User: One glutamate stands out on this arrestin-like N-terminal domain-containing protein from Archaea, set in a stretch rich in tyrosines. How do edits to an antibody Fv fare there?
Target: MSPSVGQSYIPNPLSFFKKKQIDVKLQKYSYTPGEIIKGTVELKLKRPVQAKKLSVALIGRRIVHQGNIAVGPIRVGNQGQQTQVYTIYHFEIPLDEEAVYYHELYPFDIQIPPDILQSAQQNFNTTLTGLGKTITEIAQVMNQLSTAGSRVEWSVEARLNIPLKIDIINSQKIVLSEQK
Starting Fv: VH: EVQLQESGPSLVKPSQTLSLTCSVTGDSLNSGSWSWIRKFPGNKLEYMGYIIASGSTNYHPSLKSRISITRDTSKNQHYLQLSSVTTEDTATYYCANNKLRYWGEGTLVTVSA VL: DIVLTQSPATLSVTPGDSVSLSCRASQSVEDWLHWYQQKSHESPRLLIKYAKFLLSGIPSRFSGSGSGTDFTLSINSVETEDFGMYFCQQSVNDSYTFGGGTKLEIK

Predicted starting complex, target first:
Amino acid sequence: MSPSVGQSYIPNPLSFFKKKQIDVKLQKYSYTPGEIIKGTVELKLKRPVQAKKLSVALIGRRIVHQGNIAVGPIRVGNQGQQTQVYTIYHFEIPLDEEAVYYHELYPFDIQIPPDILQSAQQNFNTTLTGLGKTITEIAQVMNQLSTAGSRVEWSVEARLNIPLKIDIINSQKIVLSEQK
Amino acid sequence: EVQLQESGPSLVKPSQTLSLTCSVTGDSLNSGSWSWIRKFPGNKLEYMGYIIASGSTNYHPSLKSRISITRDTSKNQHYLQLSSVTTEDTATYYCANNKLRYWGEGTLVTVSA
Amino acid sequence: DIVLTQSPATLSVTPGDSVSLSCRASQSVEDWLHWYQQKSHESPRLLIKYAKFLLSGIPSRFSGSGSGTDFTLSINSVETEDFGMYFCQQSVNDSYTFGGGTKLEIK
Repeated sequence: MSPSVGQSYIPNPLSFFKKKQIDVKLQKYSYTPGEIIKGTVELKLKRPVQAKKLSVALIGRRIVHQGNIAVGPIRVGNQGQQTQVYTIYHFEIPLDEEAVYYHELYPFDIQIPPDILQSAQQNFNTTLTGLGKTITEIAQVMNQLSTAGSRVEWSVEARLNIPLKIDIINSQKIVLSEQK
Repeated sequence: EVQLQESGPSLVKPSQTLSLTCSVTGDSLNSGSWSWIRKFPGNKLEYMGYIIASGSTNYHPSLKSRISITRDTSKNQHYLQLSSVTTEDTATYYCANNKLRYWGEGTLVTVSA
Repeated sequence: DIVLTQSPATLSVTPGDSVSLSCRASQSVEDWLHWYQQKSHESPRLLIKYAKFLLSGIPSRFSGSGSGTDFTLSINSVETEDFGMYFCQQSVNDSYTFGGGTKLEIK
């Protein structure tokens, strides 16, 4: 484990001026498939909030710059470049149920599946099929994406689900790769 | 709604392992965290540690070499083991849910030769 | 470990009196301080979370105040059912600790 494991907070320039109501603190921030993400969600609300649940999720998002490759339907826009974001992996665990929330610490573990990168690719292929792509077209899109400006961002996101109101959300980016 | 009940031997000899069971109804061990607390003679309370749904544990540093908390989610039970006990481990042992909102009734364990 | 020091150790009162129980932390716990009551032959009962928030079902004669290192539990007009032990507990980190307790007893 890295010496930075257990540091719950990484400074963000804006955090000097704002209190976070929900924060995700991890033992480390770089992972390989099969590892366990260990962390704590810190809840520090400004006032008590009735909410349906608190959860934490491992999320993978593919970010595609539309100006390079047409993944989705043709779009009409003001600029020649647009960014599209596709959720390609989502695994959520509950931390607490319906209650009044205020201040609390919630430890959690998330097992990263050893095949998570394959699963994420399969989920993206399913998304492309849902947009009308054939198997051949999917292979062509993936080849183009490997040569042209796309990336996958991985994050751990905590969410306080407040029915009929805006959820309270924060996330912590991580690096997930095959390299050790 | 959530109910917890401790069970196990009330008398343990020095150097042996203290073993207790917490049975939980009204909630599932597949979420949240589940704790053990003990109360010594003289009304001193000590938080011993917790287990979360994945099976990971966190223990009070003074107990870390002797304590084990485990669970069986199919029985909705979690367990305390405390090895190498002495008479100073005589206490009432409680299990509780995360946030320490719901507590079991407690069980007195006496460590005596 | 964060040490919680409760005072007085024993508080002898007549029903109807108003009382204040003190809990002092060895370092700041912000408002992550909670109060429990334990009567004879019962398990601890959570009264107040986060220094001042009364749990549902707890009589309004109980209240809490403070932040940082100095905290107070107040009982306005003590009733006979209130006698027993009172503990504070901090949860600012995973190494939870309890105070030594205050015994509230009849004078």

Reply: That glutamate is E104. Every structure and binding verdict here comes from computation, not experiment. H: and L: mark the binder's heavy and light chains, target residues have no prefix, and numbering is sequential along each chain. The reference is the best design so far.

User: Does H:K99S damage the interface?

Reply: Yes, predicted binding suffers. This CDR-H3 lysine forms a salt bridge with D96 and leans against E104. The mutant cannot be placed reliably, perhaps because serine lacks both charge and reach.

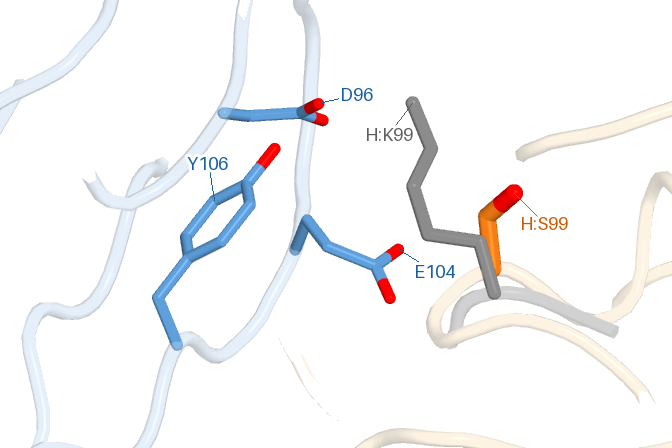
H:K99S near D96, E104 and Y106, with the old side chain gray, the new orange and the target blue. Here and below, any dashes link polar atoms that lie close in one sampled model; the text counts only contacts that most of the models share.

User: Is L:Y50Q a favourable change?

Reply: No, it is predicted to be unfavourable. The CDR-L2 tyrosine lies against Y102 and H103, hydrogen bonding to E104 and the H103 backbone. Glutamine leaves the pose uncertain, suggesting that polarity cannot replace the ring.

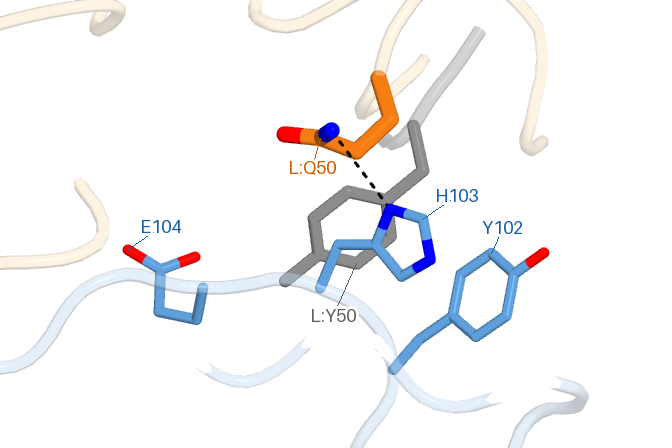
L:Y50Q near Y102, H103 and E104.

User: Does L:F53N tend to improve or spoil binding?

Reply: It tends to spoil it in the model. This CDR-L2 phenylalanine covers P48 and Y102. No dependable pose emerges with asparagine, which is probably too small and polar for those rings.

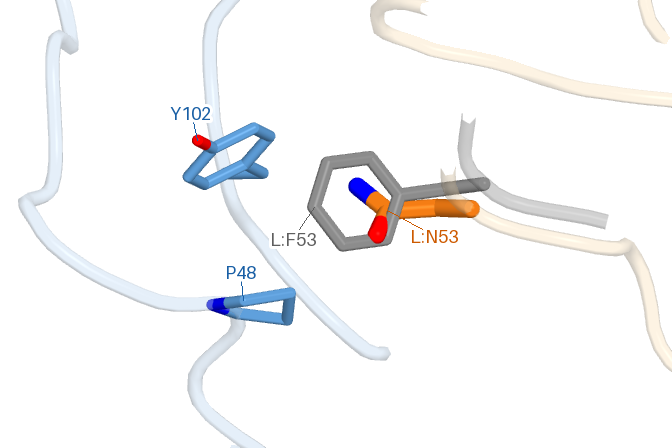
L:F53N near P48 and Y102.

User: Would swapping the reference for H:S54R improve our hit?

Reply: No, it is a predicted setback. The CDR-H2 serine hydrogen bonds to D109. Arginine could pair with that acid, but the mutant finds no clear placement, so it may be too long.

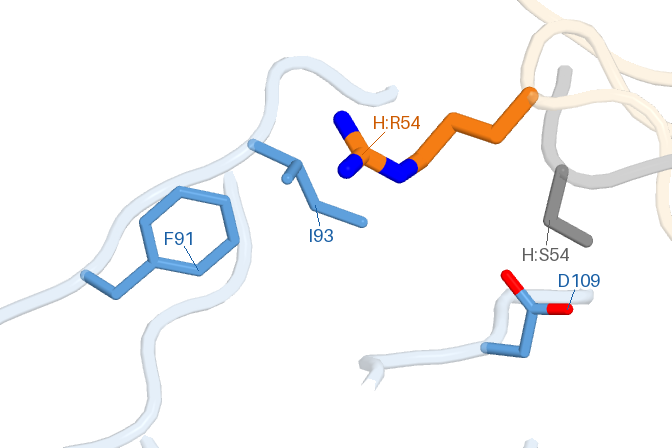
H:S54R near F91, I93 and D109.

User: How would you describe the impact of H:L29I/L:E30D/L:D31I?

Reply: Negative, by prediction. In CDR-L1, L:E30 pairs with K44 and L:D31 hydrogen bonds to H103, while H:L29 has no lasting contact. The mutant's pose is unresolved, and no single edit can be blamed.

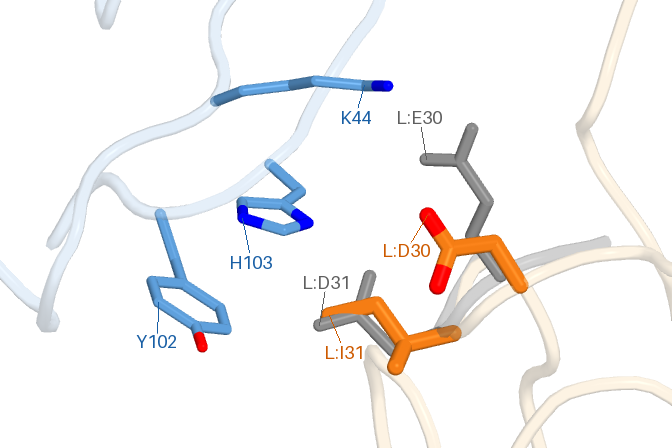
L:D31I and L:E30D near K44, Y102 and H103, laid onto the earlier pose.

User: I'm worried L:D31I/L:W32L/L:F53Y might wreck binding. Should I be?

Reply: No, predicted binding improves greatly, and this becomes the reference. L:I31 trades the H103 hydrogen bond for contact with P48 and Y102. L:L32 meets Y102 and H103, where tryptophan spanned K44 and H103 through L105. L:Y53 keeps P48 and exchanges Y102 for V100.

The pose shifts, breaking the K44 salt bridge, while H:R101 pairs with D96 and E97 and H:Y102 hydrogen bonds to E97. Better nonpolar fit and new charge pairs may both help, but the edits share the credit.

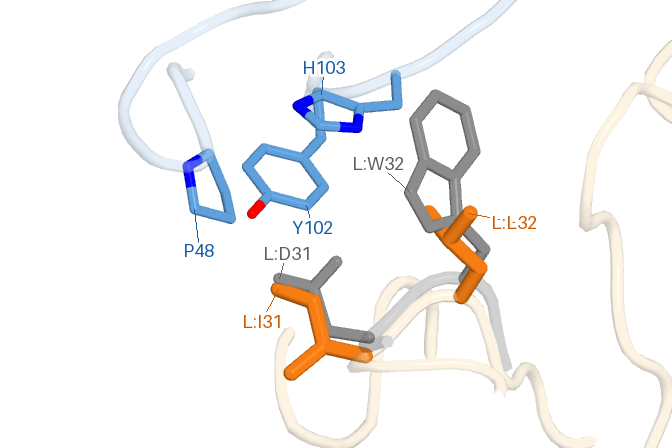
L:W32L and L:D31I near P48, Y102 and H103, with the old binder laid onto the new pose.

User: Does H:Y50V/L:E30L/L:K49Y damage the interface?

Reply: Yes, modelled binding suffers. H:V50 loses the tyrosine's contact with P107, and position L:30 only grazes H103 either way. In the framework, L:Y49 gives up a salt bridge to E104 for contact and a backbone hydrogen bond with V100, apparently too little compensation.

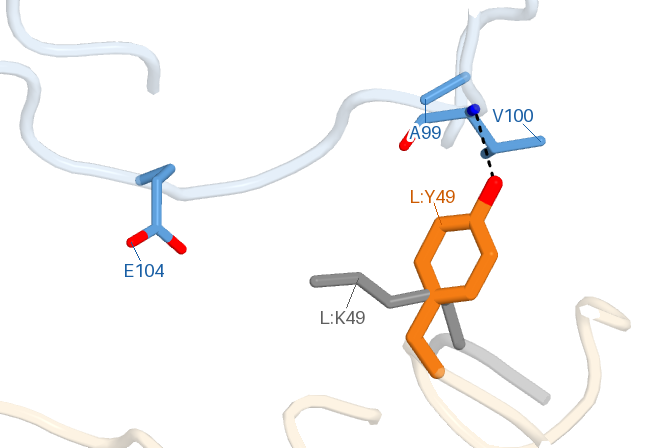
L:K49Y near A99, V100 and E104.

User: Is H:K99L/L:L32Y/L:Y96R favourable?

Reply: No, it is predicted to be strongly unfavourable. In the reference, H:K99 now pairs with E104, touches Y106 and hydrogen bonds to the L105 backbone. L:L32 meets Y102 and H103, and L:Y96 brushes E104. The mutant has no trustworthy pose. Losing the lysine is a plausible cause, though not isolated.

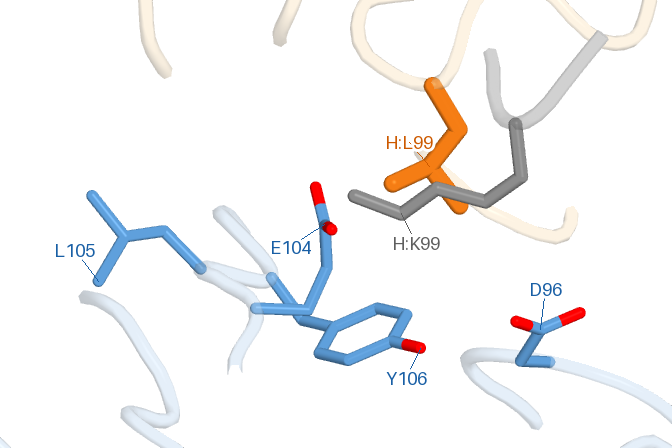
H:K99L near D96, E104, L105 and Y106.

User: Does H:I52Q/L:L32V/L:D94S tend to improve or spoil binding?

Reply: It tends to spoil predicted binding. H:Q52 keeps P107 but loses F108 and D109, and L:V32 keeps Y102 but loses H103. L:S94 removes a negative charge near E104 but also lets go of L105. Thinner packing probably outweighs that relief.

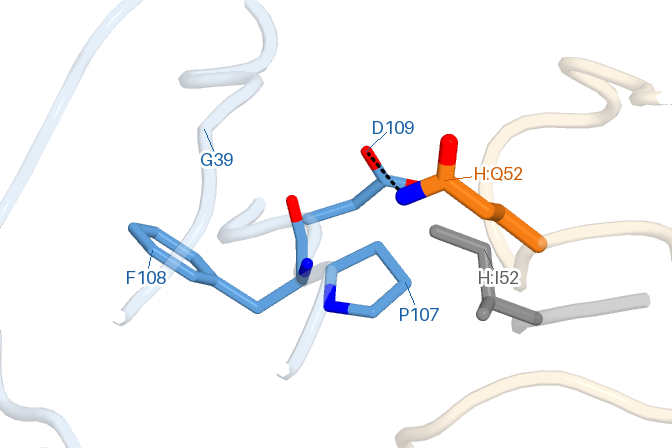
H:I52Q near P107, F108 and D109.

User: Would swapping the reference for L:I31V improve our hit?

Reply: No, the model calls it a lateral change, so isoleucine stays. Valine keeps Y102 and loses P48, which L:Y50 picks up, perhaps offsetting the loss.

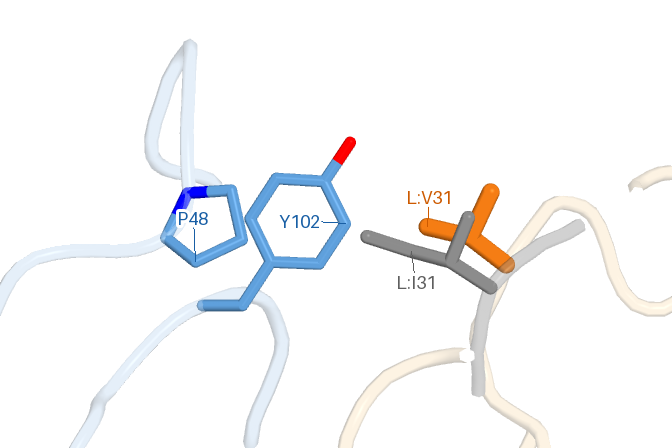
L:I31V near P48 and Y102.

User: How would you describe the impact of H:W34Y?

Reply: Positive, by prediction, making it the new reference. Neither residue at this CDR-H1 position steadily touches the target, and L:Y50 loses some contact with E104, so the contacts don't explain the gain.

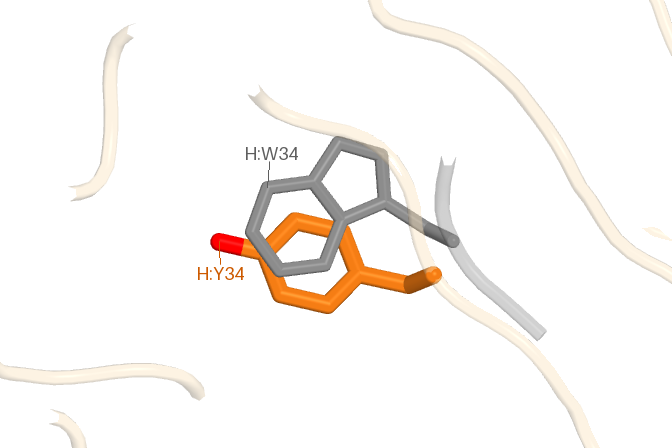
H:W34Y, with no target residue close enough to draw.

User: I'm worried H:N30T might wreck binding. Should I be?

Reply: No, it seems to leave predicted binding alone, and the reference stands. The CDR-H1 asparagine only skims P94, so threonine probably gives up little by losing touch.

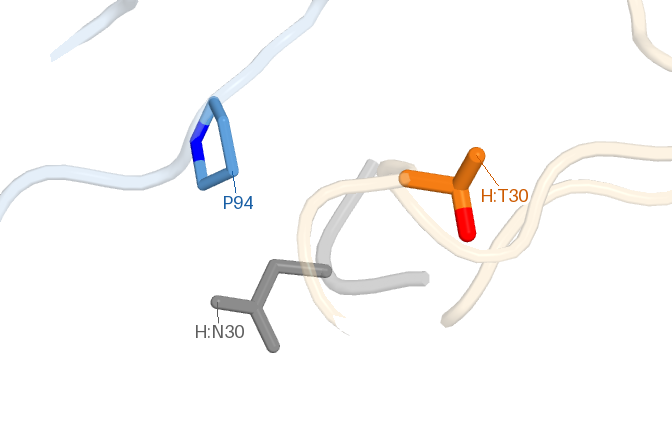
H:N30T near P94.

User: Does H:S54N/H:S56L/L:I31M damage the interface?

Reply: Yes, predicted binding suffers badly. Both serines lose their hydrogen bonds to D109: H:N54 just brushes Q27 and K38, and H:L56 makes no stable contact. L:M31 keeps P48 but loses Y102. The pose moves and H:Y50 leaves P107, suggesting that CDR-H2 has lost its anchor.

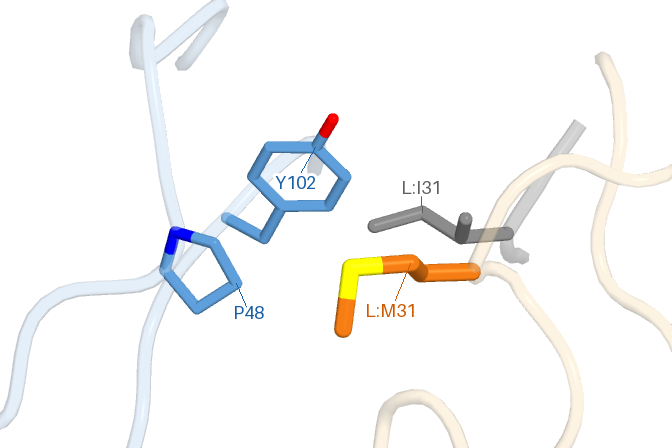
L:I31M near P48 and Y102.

User: Is H:I52F/H:Y102K/L:Y50L favourable?

Reply: No, it is very unfavourable in the model. H:F52 adds S8 and D109 to its contacts, but H:K102 loses the tyrosine's hold on E97. L:Y50 spans P48 and V100 through Y102 and hydrogen bonds to E104, whereas leucine reaches only Y102 in a shifted pose. Those losses may well dominate.

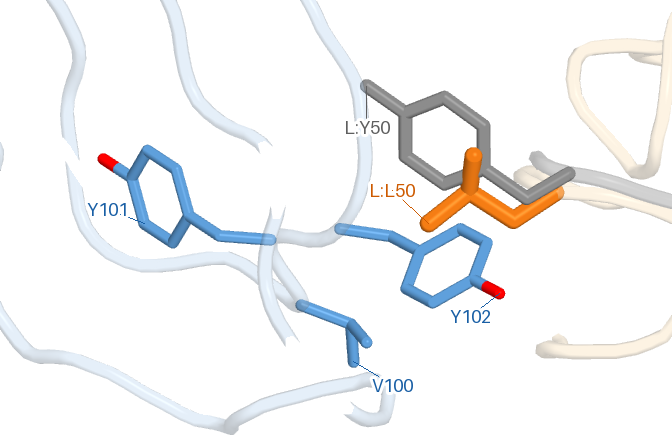
L:Y50L near V100, Y101 and Y102, with the old binder laid onto the new pose.

User: Does H:K99P tend to improve or spoil binding?

Reply: It tends to spoil computed binding. Proline touches D96 and E104 but loses the E104 salt bridge and the L105 backbone bond. L:K49 and L:Y50 also lose their bonds to E104, and new hydrogen bonds elsewhere apparently fail to compensate.

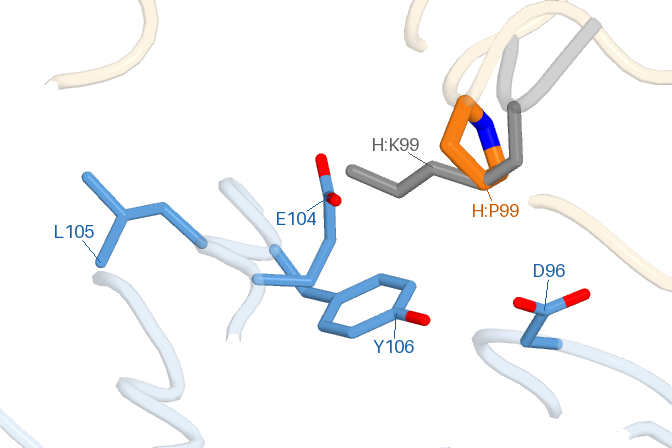
H:K99P near D96, E104, L105 and Y106.

User: Would swapping the reference for H:K99H improve our hit?

Reply: No, it is a modelled setback. Histidine still touches Y106 and hydrogen bonds to E104, but lacks the salt bridge and L105 bond. Shorter and mostly neutral, it suggests, like the other replacements, that this spot needs lysine's reach and charge.

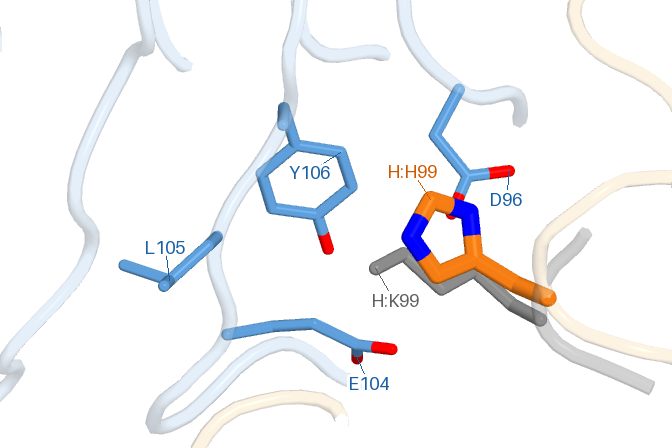
H:K99H near D96, E104, L105 and Y106.

User: How would you describe the impact of L:D94N?

Reply: Positive, by prediction, and it becomes the reference. This CDR-L3 aspartate rests against L105 with its charge close to E104. Asparagine keeps the contact, drops the charge and hydrogen bonds to the L105 backbone, which plausibly explains the gain. As the pose adjusts, H:R101 reaches A99 and H:Y102 releases E97.

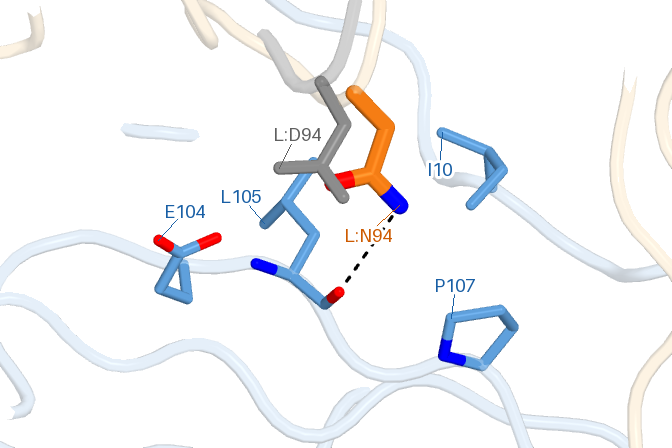
L:D94N near I10, E104, L105 and P107, with the old binder laid onto the new pose.

User: Which design is best overall?

Reply: The one carrying H:W34Y/L:D31I/L:W32L/L:F53Y/L:D94N. It has a confidently modelled interface and far better predicted binding than the start.
Final Fv: VH: EVQLQESGPSLVKPSQTLSLTCSVTGDSLNSGSYSWIRKFPGNKLEYMGYIIASGSTNYHPSLKSRISITRDTSKNQHYLQLSSVTTEDTATYYCANNKLRYWGEGTLVTVSA VL: DIVLTQSPATLSVTPGDSVSLSCRASQSVEILLHWYQQKSHESPRLLIKYAKYLLSGIPSRFSGSGSGTDFTLSINSVETEDFGMYFCQQSVNNSYTFGGGTKLEIK

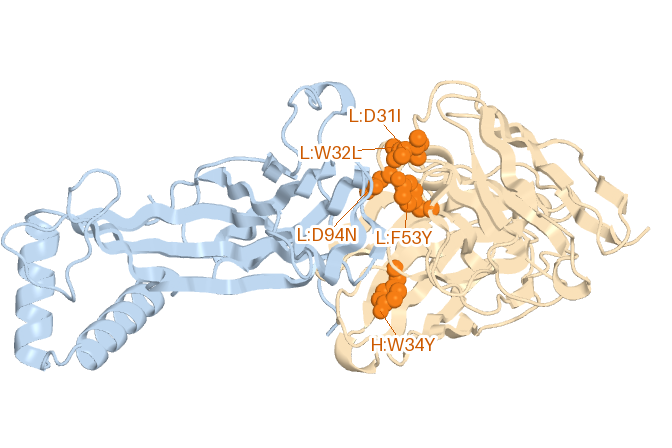
The final complex, with the target pale blue, the binder pale orange and changed side chains as orange spheres.

User: What does this target want from a binder?

Reply: The predictions favour positive charge and hydrogen bond donors around its acids. H:K99, L:K49 and L:Y50 hold E104, with neutral L:N94 bonding to the L105 backbone next door, while H:R101 pairs with D96 and E97.

Around P48, Y102 and H103, they favour aromatics at L:50 and L:53 and aliphatic side chains at L:31 and L:32, though part of that evidence comes from combined edits. Further along, H:Y50 and H:I52 cover P107, and small hydroxyl side chains at H:54 and H:56 bond to D109. Tyrosine is also preferred at H:34, for unclear reasons.

They argue against replacing H:K99, removing the CDR-L2 rings, enlarging the serines facing D109, or leaving an acid beside E104.